# Editing a minibinder against a bacterial ACT domain-containing protein

The target, a bacterial ACT domain-containing protein: MKKRSRPMRSYVVISTMGSDRPGLAKEIAEFFTARGINIERSRGCVLGNEFGMIILTSGKTDDIERLIKDLDSLREKTKLEIFVRKTKAPSHRDVLPSIPYKLIATSIDHPGIIHQICKSLQLRGVSIEDISTNVDNNPFTGANVFHMVCYFSLPPAVKIIDLKNDFNRISDEYNIDIRFDAVISK

The starting binder, a two-helix protein of 63 residues: SRRERELEEWQRRFRYLMRFMMEQMRALAEEDGDEDDSAELVDELFDLFDAFMRDFANFMASQ

A model of the two together, with the target as the first chain:
């Protein structure tokens, strides 16, 4: 009878939820990178005081097994609910490398800009990885200031110039500040 | 205030989404499912998260 070999690399999906606090997302990302774990795909949202993420990770099988054992320390440190499950490589993953970008948008009294930015990215086949939104109210003016931070990955087939043109059009039409750059600290 | 109640409602919906996703992951683990079934579930969970974020963005746009 042929024995099944243990795979060299393993994939786990991790979901987390709980109360947000300064530095939480960074602490989670550092937990993975310190253990040699690659983040294949992630989505995160901060909504008021609520934090949630779903993360597809990969690494050497021994490193993944160690990560799973170490999750209790992450639960204790962060107070997050954390669930983990073994899975496979993404079935629809493009094998070509993608370039990560960070987008920052600020809009006064126009929260519809999230929809416009997200629609532009989706129409061009760009996956949105993280969105964090916050609304500040200036009590002296009564104005709401809408802040958006978005992370996405640019596949090689998508020209950055086309995105720049889309965002310039949106910025001009809605009179908002949109900035985006490749992630440098990678 | 009205804004506080609306935010609390969306926070409640977000907590429900996250718990639902965790329950879907747990249920599949207990069934000794195929790894292909797990990959399909993962794709569906990411799509569900994206749908929630789209709904929230649309709501904010209507304010």
């Amino acid at each position: 009878m042929k024995k099944r070999s243990r795979p060299m690399r393993s994939y786990v999906v991790i979901s987390t939820m709980g109360s947000d606090r300064p530095g939480l997302a960074k602490e989670i990302a550092e937990f993975f990178t310190a253990r040699g774990i690659n983040i294949e795909r992630s989505r995160g949202c901060v909504l008021g005081n609520e934090f949630g993420m779903i993360i597809l990770t990969s690494g050497k099988t021994d490193d993944i097994e160690r990560l799973i054992k170490d999750l209790d320390s992450l639960r204790e440190k962060t107070k997050l609910e954390i669930f983990v499950r073994k899975t496979k490589a993404p079935s629809h993953r493009d094998v070509l490398p993608s370039i990560p970008y960070k987008l920052i948008a600020t809009s006064i009294d126009h929260p519809g800009i999230i929809h416009q930015i997200c629609k532009s990215l989706q129409l061009r086949g760009v996956s949105i990885e993280d969105i964090s939104t916050n609304v500040d109210n200036n009590p002296f003016t009564g104005a709401n200031v809408f802040h958006m931070v978005c992370y996405f990955s640019l596949p090689p087939a998508v020209k950055i110039i086309d995105l720049k043109n889309d965002f310039n059009r949106i910025s001009d039409e809605y009179n908002i500040d949109i900035r985006f750059d490749a992630v440098i600290s990678k | 205030s009205r804004r506080e109640r609306e935010l609390e409602e969306w926070q409640r919906r977000f907590r429900y989404l996250m718990r639902f996703m965790m329950e879907q992951m747990r249920a599949l683990a207990e069934e000794d499912g195929d790894e292909d079934d797990s990959a399909e579930l993962v794709d569906e969970l990411f799509d569900l998260f994206d749908a929630f974020m789209r709904d929230f963005a649309n709501f904010m746009a209507s304010q």

The binder lies across the target's β-strands, which present nonpolar V13, M17, L47, I54 and F83 among polar S15 and charged R41, R43, E50, E81 and R85. The site extends to a target loop carrying T87 and K88 and a helix carrying H115, C118 and Q122.

All structures and binding outcomes here are computed, and none is measured. Edits always refer to binder residues. Each design is built from, and compared with, the best so far, called the reference.

## The sheet and its neighbouring loop

Problem: Does M25L, in helix 1, reduce the binder's affinity?

Solution: No, predicted affinity increases. Leucine keeps methionine's contacts with target V13 and F83 but gives up S15 and V84. A shorter, less flexible side chain may suit this nonpolar patch. This design becomes the reference.

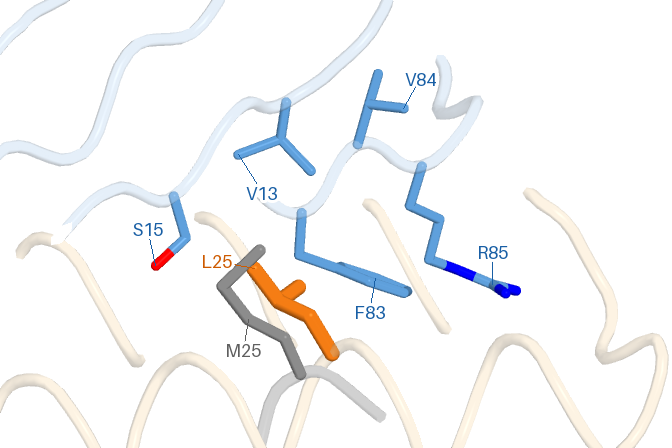
M25L near target V13, S15 and F83, with the old side chain gray, the new one orange and target residues blue. These views use one predicted model apiece and draw its polar contacts as dashes; only those that persist from model to model count as bonds in the text.

Problem: Would A39R, in helix 2, loosen the binder's grip?

Solution: No, its modelled grip stays about the same. A backbone hydrogen bond to target T87 gives way to packing against K88, apparently an even trade. The reference stands.

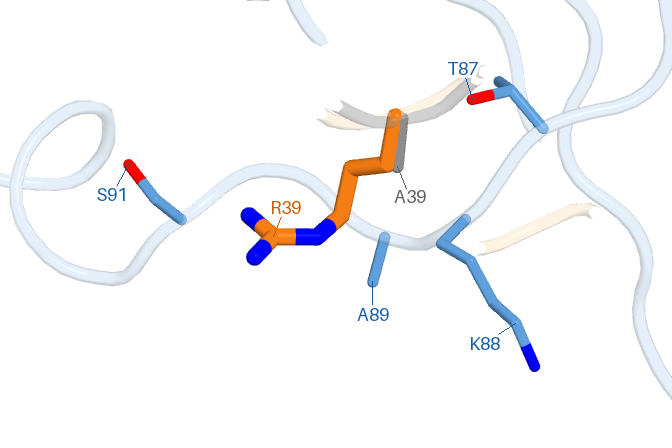
A39R beside target T87, K88, A89 and S91.

Problem: What is expected of F14I+S38H+F52I relative to the reference?

Solution: Binding is predicted to be greatly impaired, and the binder cannot be placed reliably. In the reference, both phenylalanines touch target L47, and the serine hydrogen-bonds to target T87. Lost aromatic packing is a plausible cause, though no edit is isolated.

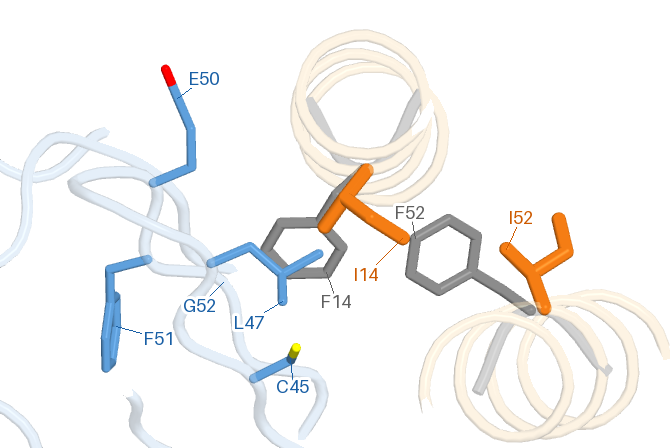
F14I and F52I laid onto the reference pose, near target C45, L47 and F51.

Problem: Does E35Q+S38N, early in helix 2, reduce affinity?

Solution: No, predicted affinity holds steady. The glutamine touches target T87 and K88, while position 38 shifts its hydrogen bond from target T87 to the K86 backbone. The loop seems to accept either polar arrangement, and neither edit is kept.

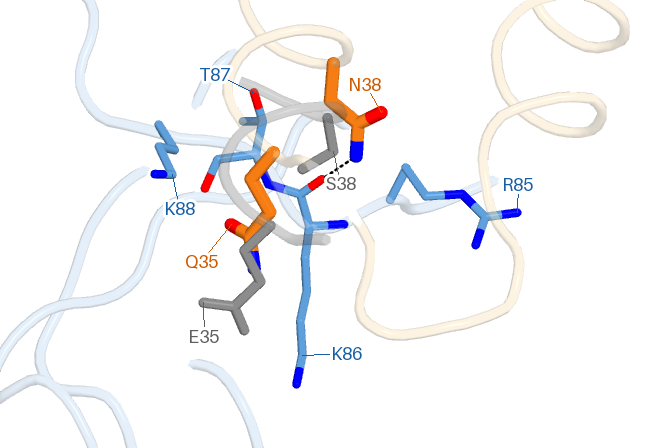
E35Q and S38N beside target K86, T87 and K88.

Problem: Would an M22Q+D36E+S38T design lose grip?

Solution: No, its grip is predicted to tighten. Where methionine only packed, glutamine hydrogen-bonds to target S15 and the backbones of S15 and E81, as an amide can both donate and accept. The glutamate preserves the salt bridge to target K88, and the threonine trades a hydrogen bond for packing against target R85 and T87. No edit can take sole credit, and all three enter the reference.

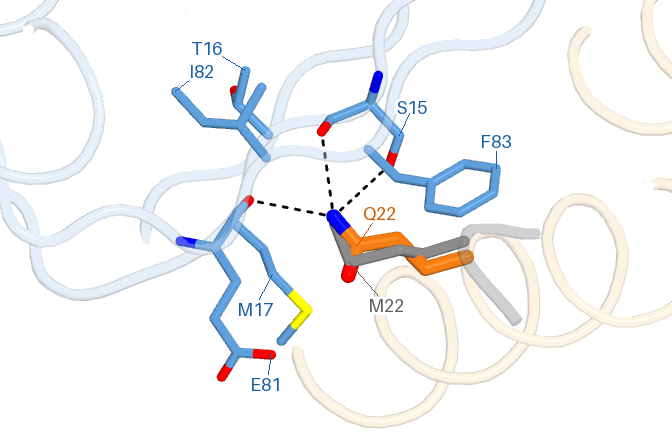
M22Q among target S15, M17, E81 and F83.

Problem: How should R19W+L25N, both in helix 1, compare with the reference?

Solution: Expected binding is much weaker. Tryptophan forfeits the salt bridge to target E81 and only grazes M17. Asparagine gives up packing against target F83, with a backbone hydrogen bond to R85 appearing instead. Either loss could matter.

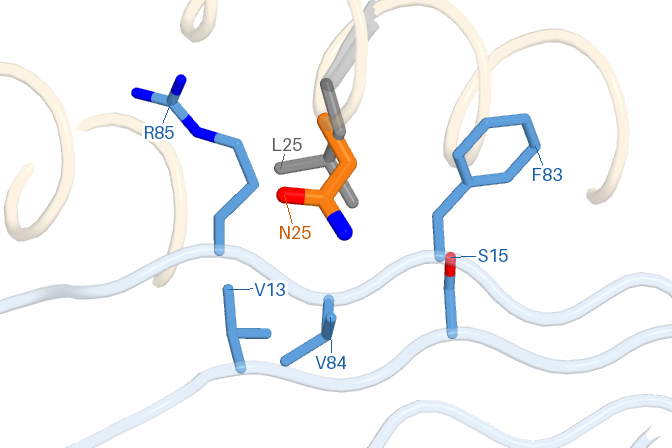
L25N near target V13, F83 and R85.

## The rim and the face of helix 1

Problem: Does A27R+R54Q, one edit per helix, reduce affinity?

Solution: No, computed affinity rises. Position 27 has no lasting target contact before or after, and position 54 only brushes target Q122 either way. Binder F46 regains a contact with target I55, but the contacts offer no clear explanation. Both edits join the reference.

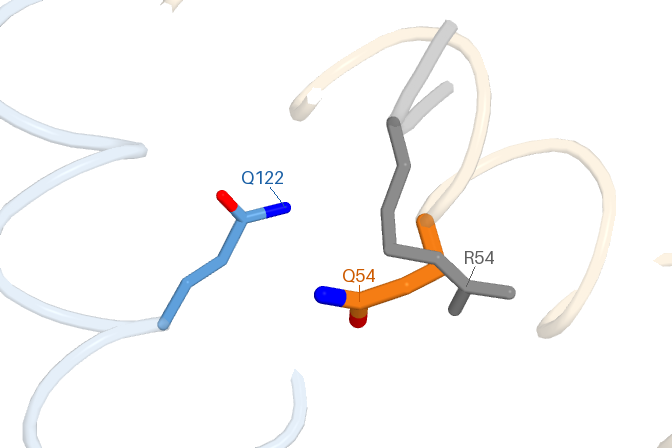
R54Q near target Q122.

Problem: Would M18F+F56A loosen the grip?

Solution: Yes, the modelled grip loosens sharply. Phenylalanine 18 retains methionine's partners, target M17, G52 and M53, while alanine 56 loses contact with target L47. Exposing that leucine may be costly, or the rigid new ring may disturb the fit.

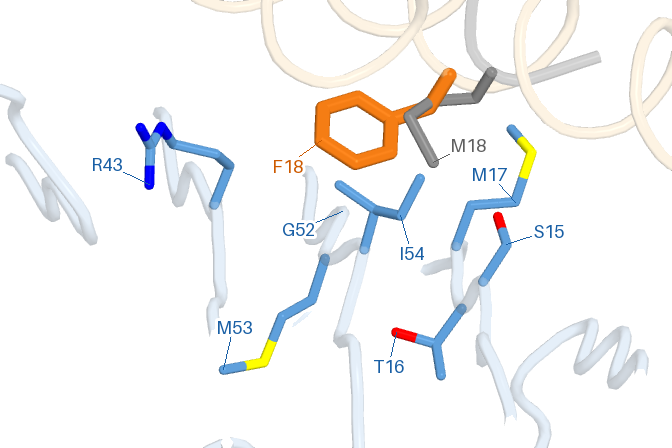
M18F against target M17, G52 and M53.

Problem: What is expected of L28Y+A29E, late in helix 1?

Solution: Predicted binding is impaired. Position 28, previously without a lasting contact, gains a backbone hydrogen bond to target R85. The glutamate, however, scarcely meets that arginine, against which alanine had packed. Their effects cannot be separated here.

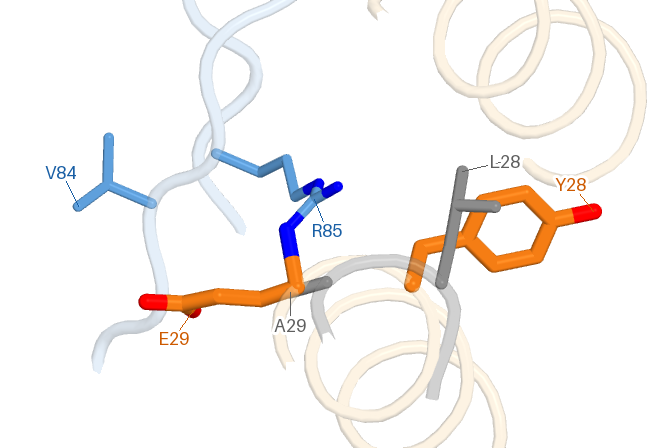
L28Y and A29E beside target V84 and R85.

Problem: Does F14L, in helix 1, reduce affinity?

Solution: No, predicted affinity is little changed. Leucine still covers target C45, L47 and E50, though no longer F51 and G52, so the ring seems dispensable. The reference keeps phenylalanine.

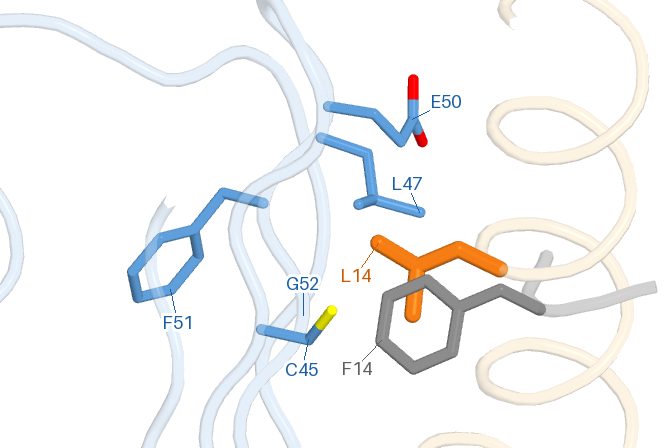
F14L near target C45, L47, E50, F51 and G52.

## Both helices along the sheet

Problem: Would an L25Y+A39M+F56E design lose grip?

Solution: Yes, its grip is expected to loosen. Tyrosine adds a hydrogen bond to target S15, and methionine adds packing against target K88 and P90. But glutamate hardly reaches target L47, and binder R19 loses its salt bridge to target E81. These losses may outweigh the gains.

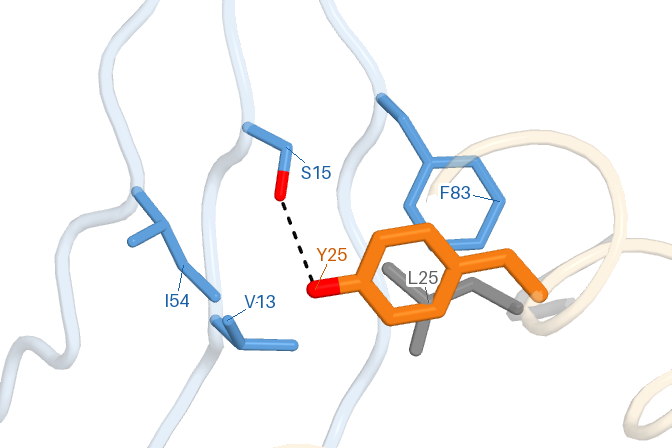
L25Y among target V13, S15, I54 and F83.

Problem: How should A29E+E31A+M60L compare with the reference?

Solution: Predicted binding is comparable. Here glutamate 29 forms a salt bridge with target R85, while position 31 stays out of steady contact. Leucine 60 picks up target C118 as binder A57 lets it go. The edits are not carried forward.

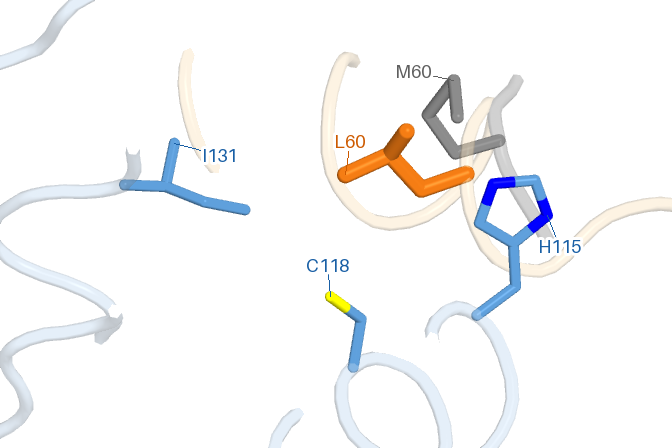
M60L near target H115, C118 and I131.

Problem: Does F46Q+M53F, in helix 2, reduce affinity?

Solution: Yes, computed affinity falls steeply. Binder F46 spanned target R41 to R43 and I54 to L56, whereas glutamine reaches only R43. Position 53 leaves target C45 and I131 for T133. Losing a broad ring across the strands probably hurts, but either edit may contribute.

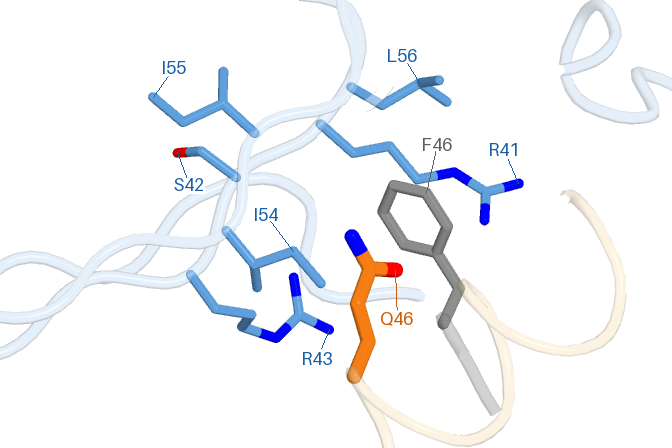
F46Q over target R41, R43, I54 and L56.

Problem: Would T38D+A39E+M53I, all in helix 2, loosen the grip?

Solution: Yes, the predicted grip loosens. Aspartate swaps packing for a salt bridge to target R85, and position 39 moves its hydrogen bonding from target T87 to S91. Isoleucine touches target I128 instead of C45 and I131. The new polar bonds apparently do not repay what is lost.

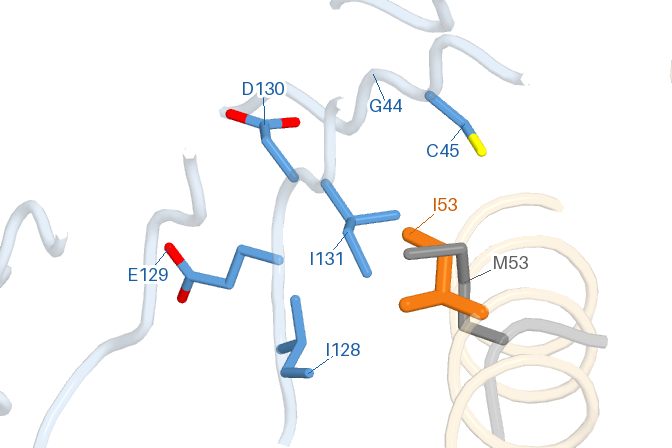
M53I near target C45, I128 and I131.

## Around target R85

Problem: What is expected of A29D relative to the reference?

Solution: Modelled binding is comparable. A salt bridge to target R85 replaces alanine's packing there. Charged groups must shed water to pair, which may cancel the benefit. The reference keeps alanine.

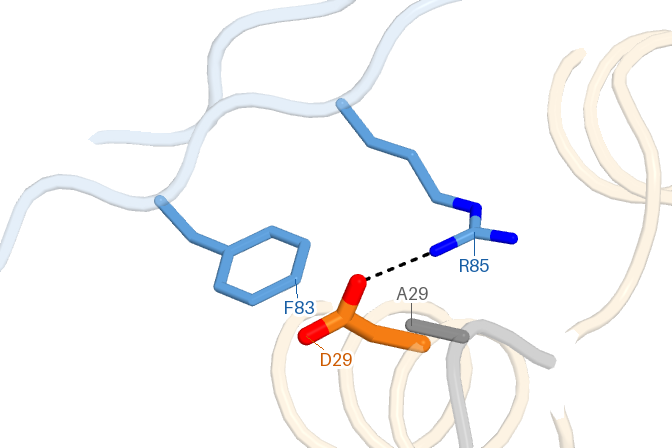
A29D beside target F83 and R85.

Problem: Does A29L reduce affinity?

Solution: Yes, predicted affinity decreases. Leucine rests against target R85 just as alanine does, so the contacts leave this unexplained. Perhaps extra bulk is tolerated here mainly when it can pair with the arginine's charge.

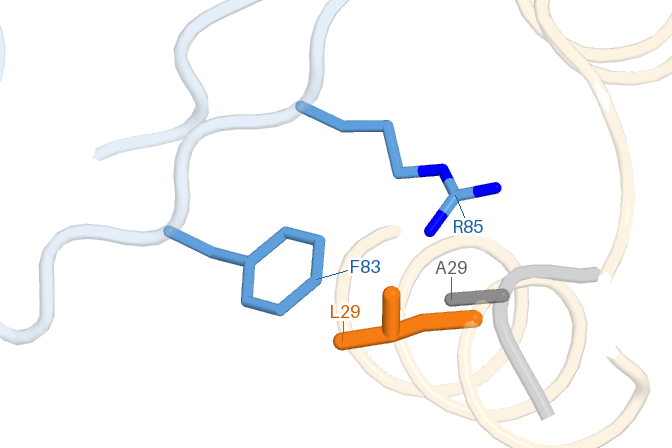
A29L beside target F83 and R85.

Problem: Would an L25I+G33D+T38D design lose grip?

Solution: Yes, its computed grip loosens greatly. Both aspartates form salt bridges with target R85, but isoleucine leaves target F83, and binder A39 loses its backbone hydrogen bond to target T87. The acids may compete for one arginine, and replacing glycine may strain the binder's loop.

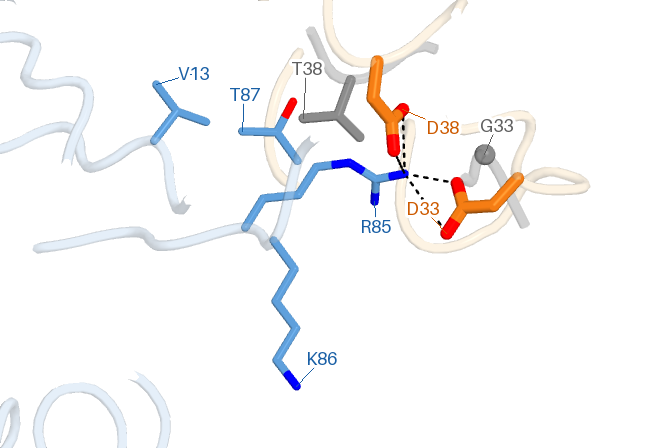
G33D and T38D near target R85, K86 and T87.

## Around target R43 and L47

Problem: How should Q11Y+E36Q+F46Y compare with the reference?

Solution: Expected binding is far poorer, and no dependable placement emerges. In the reference, binder Q11 touches target L47 and E50, binder E36 pairs with target K88, and binder F46 covers the sheet. Neutralizing the glutamate or burying a hydroxyl could hurt, but the cause is unresolved.

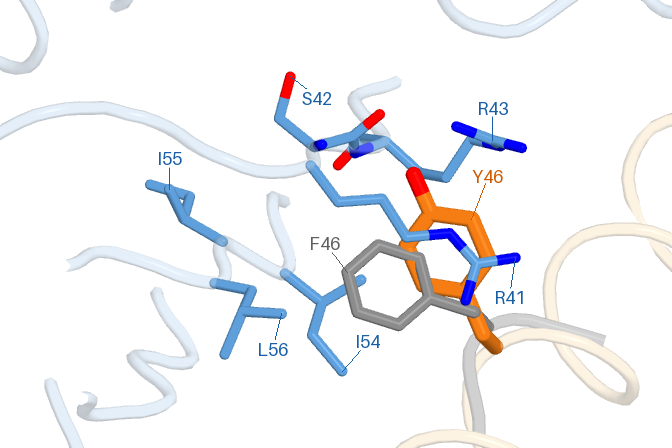
F46Y laid onto the reference pose, over target R41, R43, I54 and L56.

## The whole interface

The best design carries M22Q+M25L+A27R+D36E+S38T+R54Q. It is predicted to bind far better than the start, with a confidently modelled interface.

Its sequence: SRRERELEEWQRRFRYLMRFMQEQLRRLAEEDGDEEDTAELVDELFDLFDAFMQDFANFMASQ

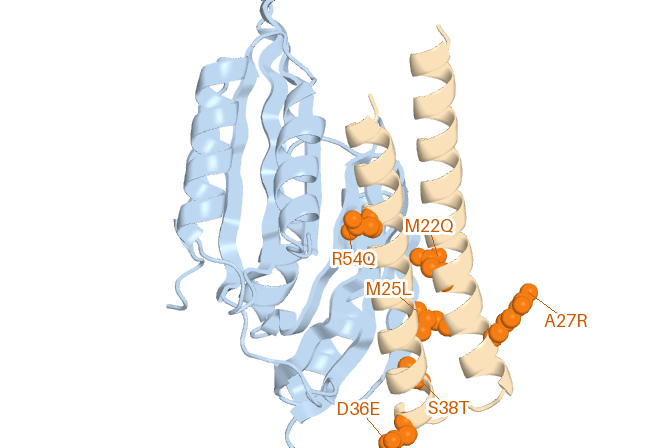
The final complex, with the target pale blue, the binder pale orange and side chains that differ from the start as orange spheres.

The predictions favor a nonpolar binder face over the target's sheet. It includes leucine at 25 against target V13 and F83, and phenylalanine or leucine at 14 beside target L47. Binder F46 spans the strands, binder M53 meets target C45 and I131, and binder F52 and F56 cover target L47. Designs replacing any of these four fare worse, though always alongside other edits.

Around that face, the favored design has glutamine at 22 to hydrogen-bond with target S15, arginine at 19 opposite target E81, glutamate at 36 opposite target K88, and threonine at 38 beside target T87. Binder R27 and Q54 are favored as a pair, for unclear reasons.

The predictions argue against leucine at 29 and, less directly, against polar or very small replacements on the nonpolar face. Extra salt bridges to target R85 bring no predicted gain in any design that forms them.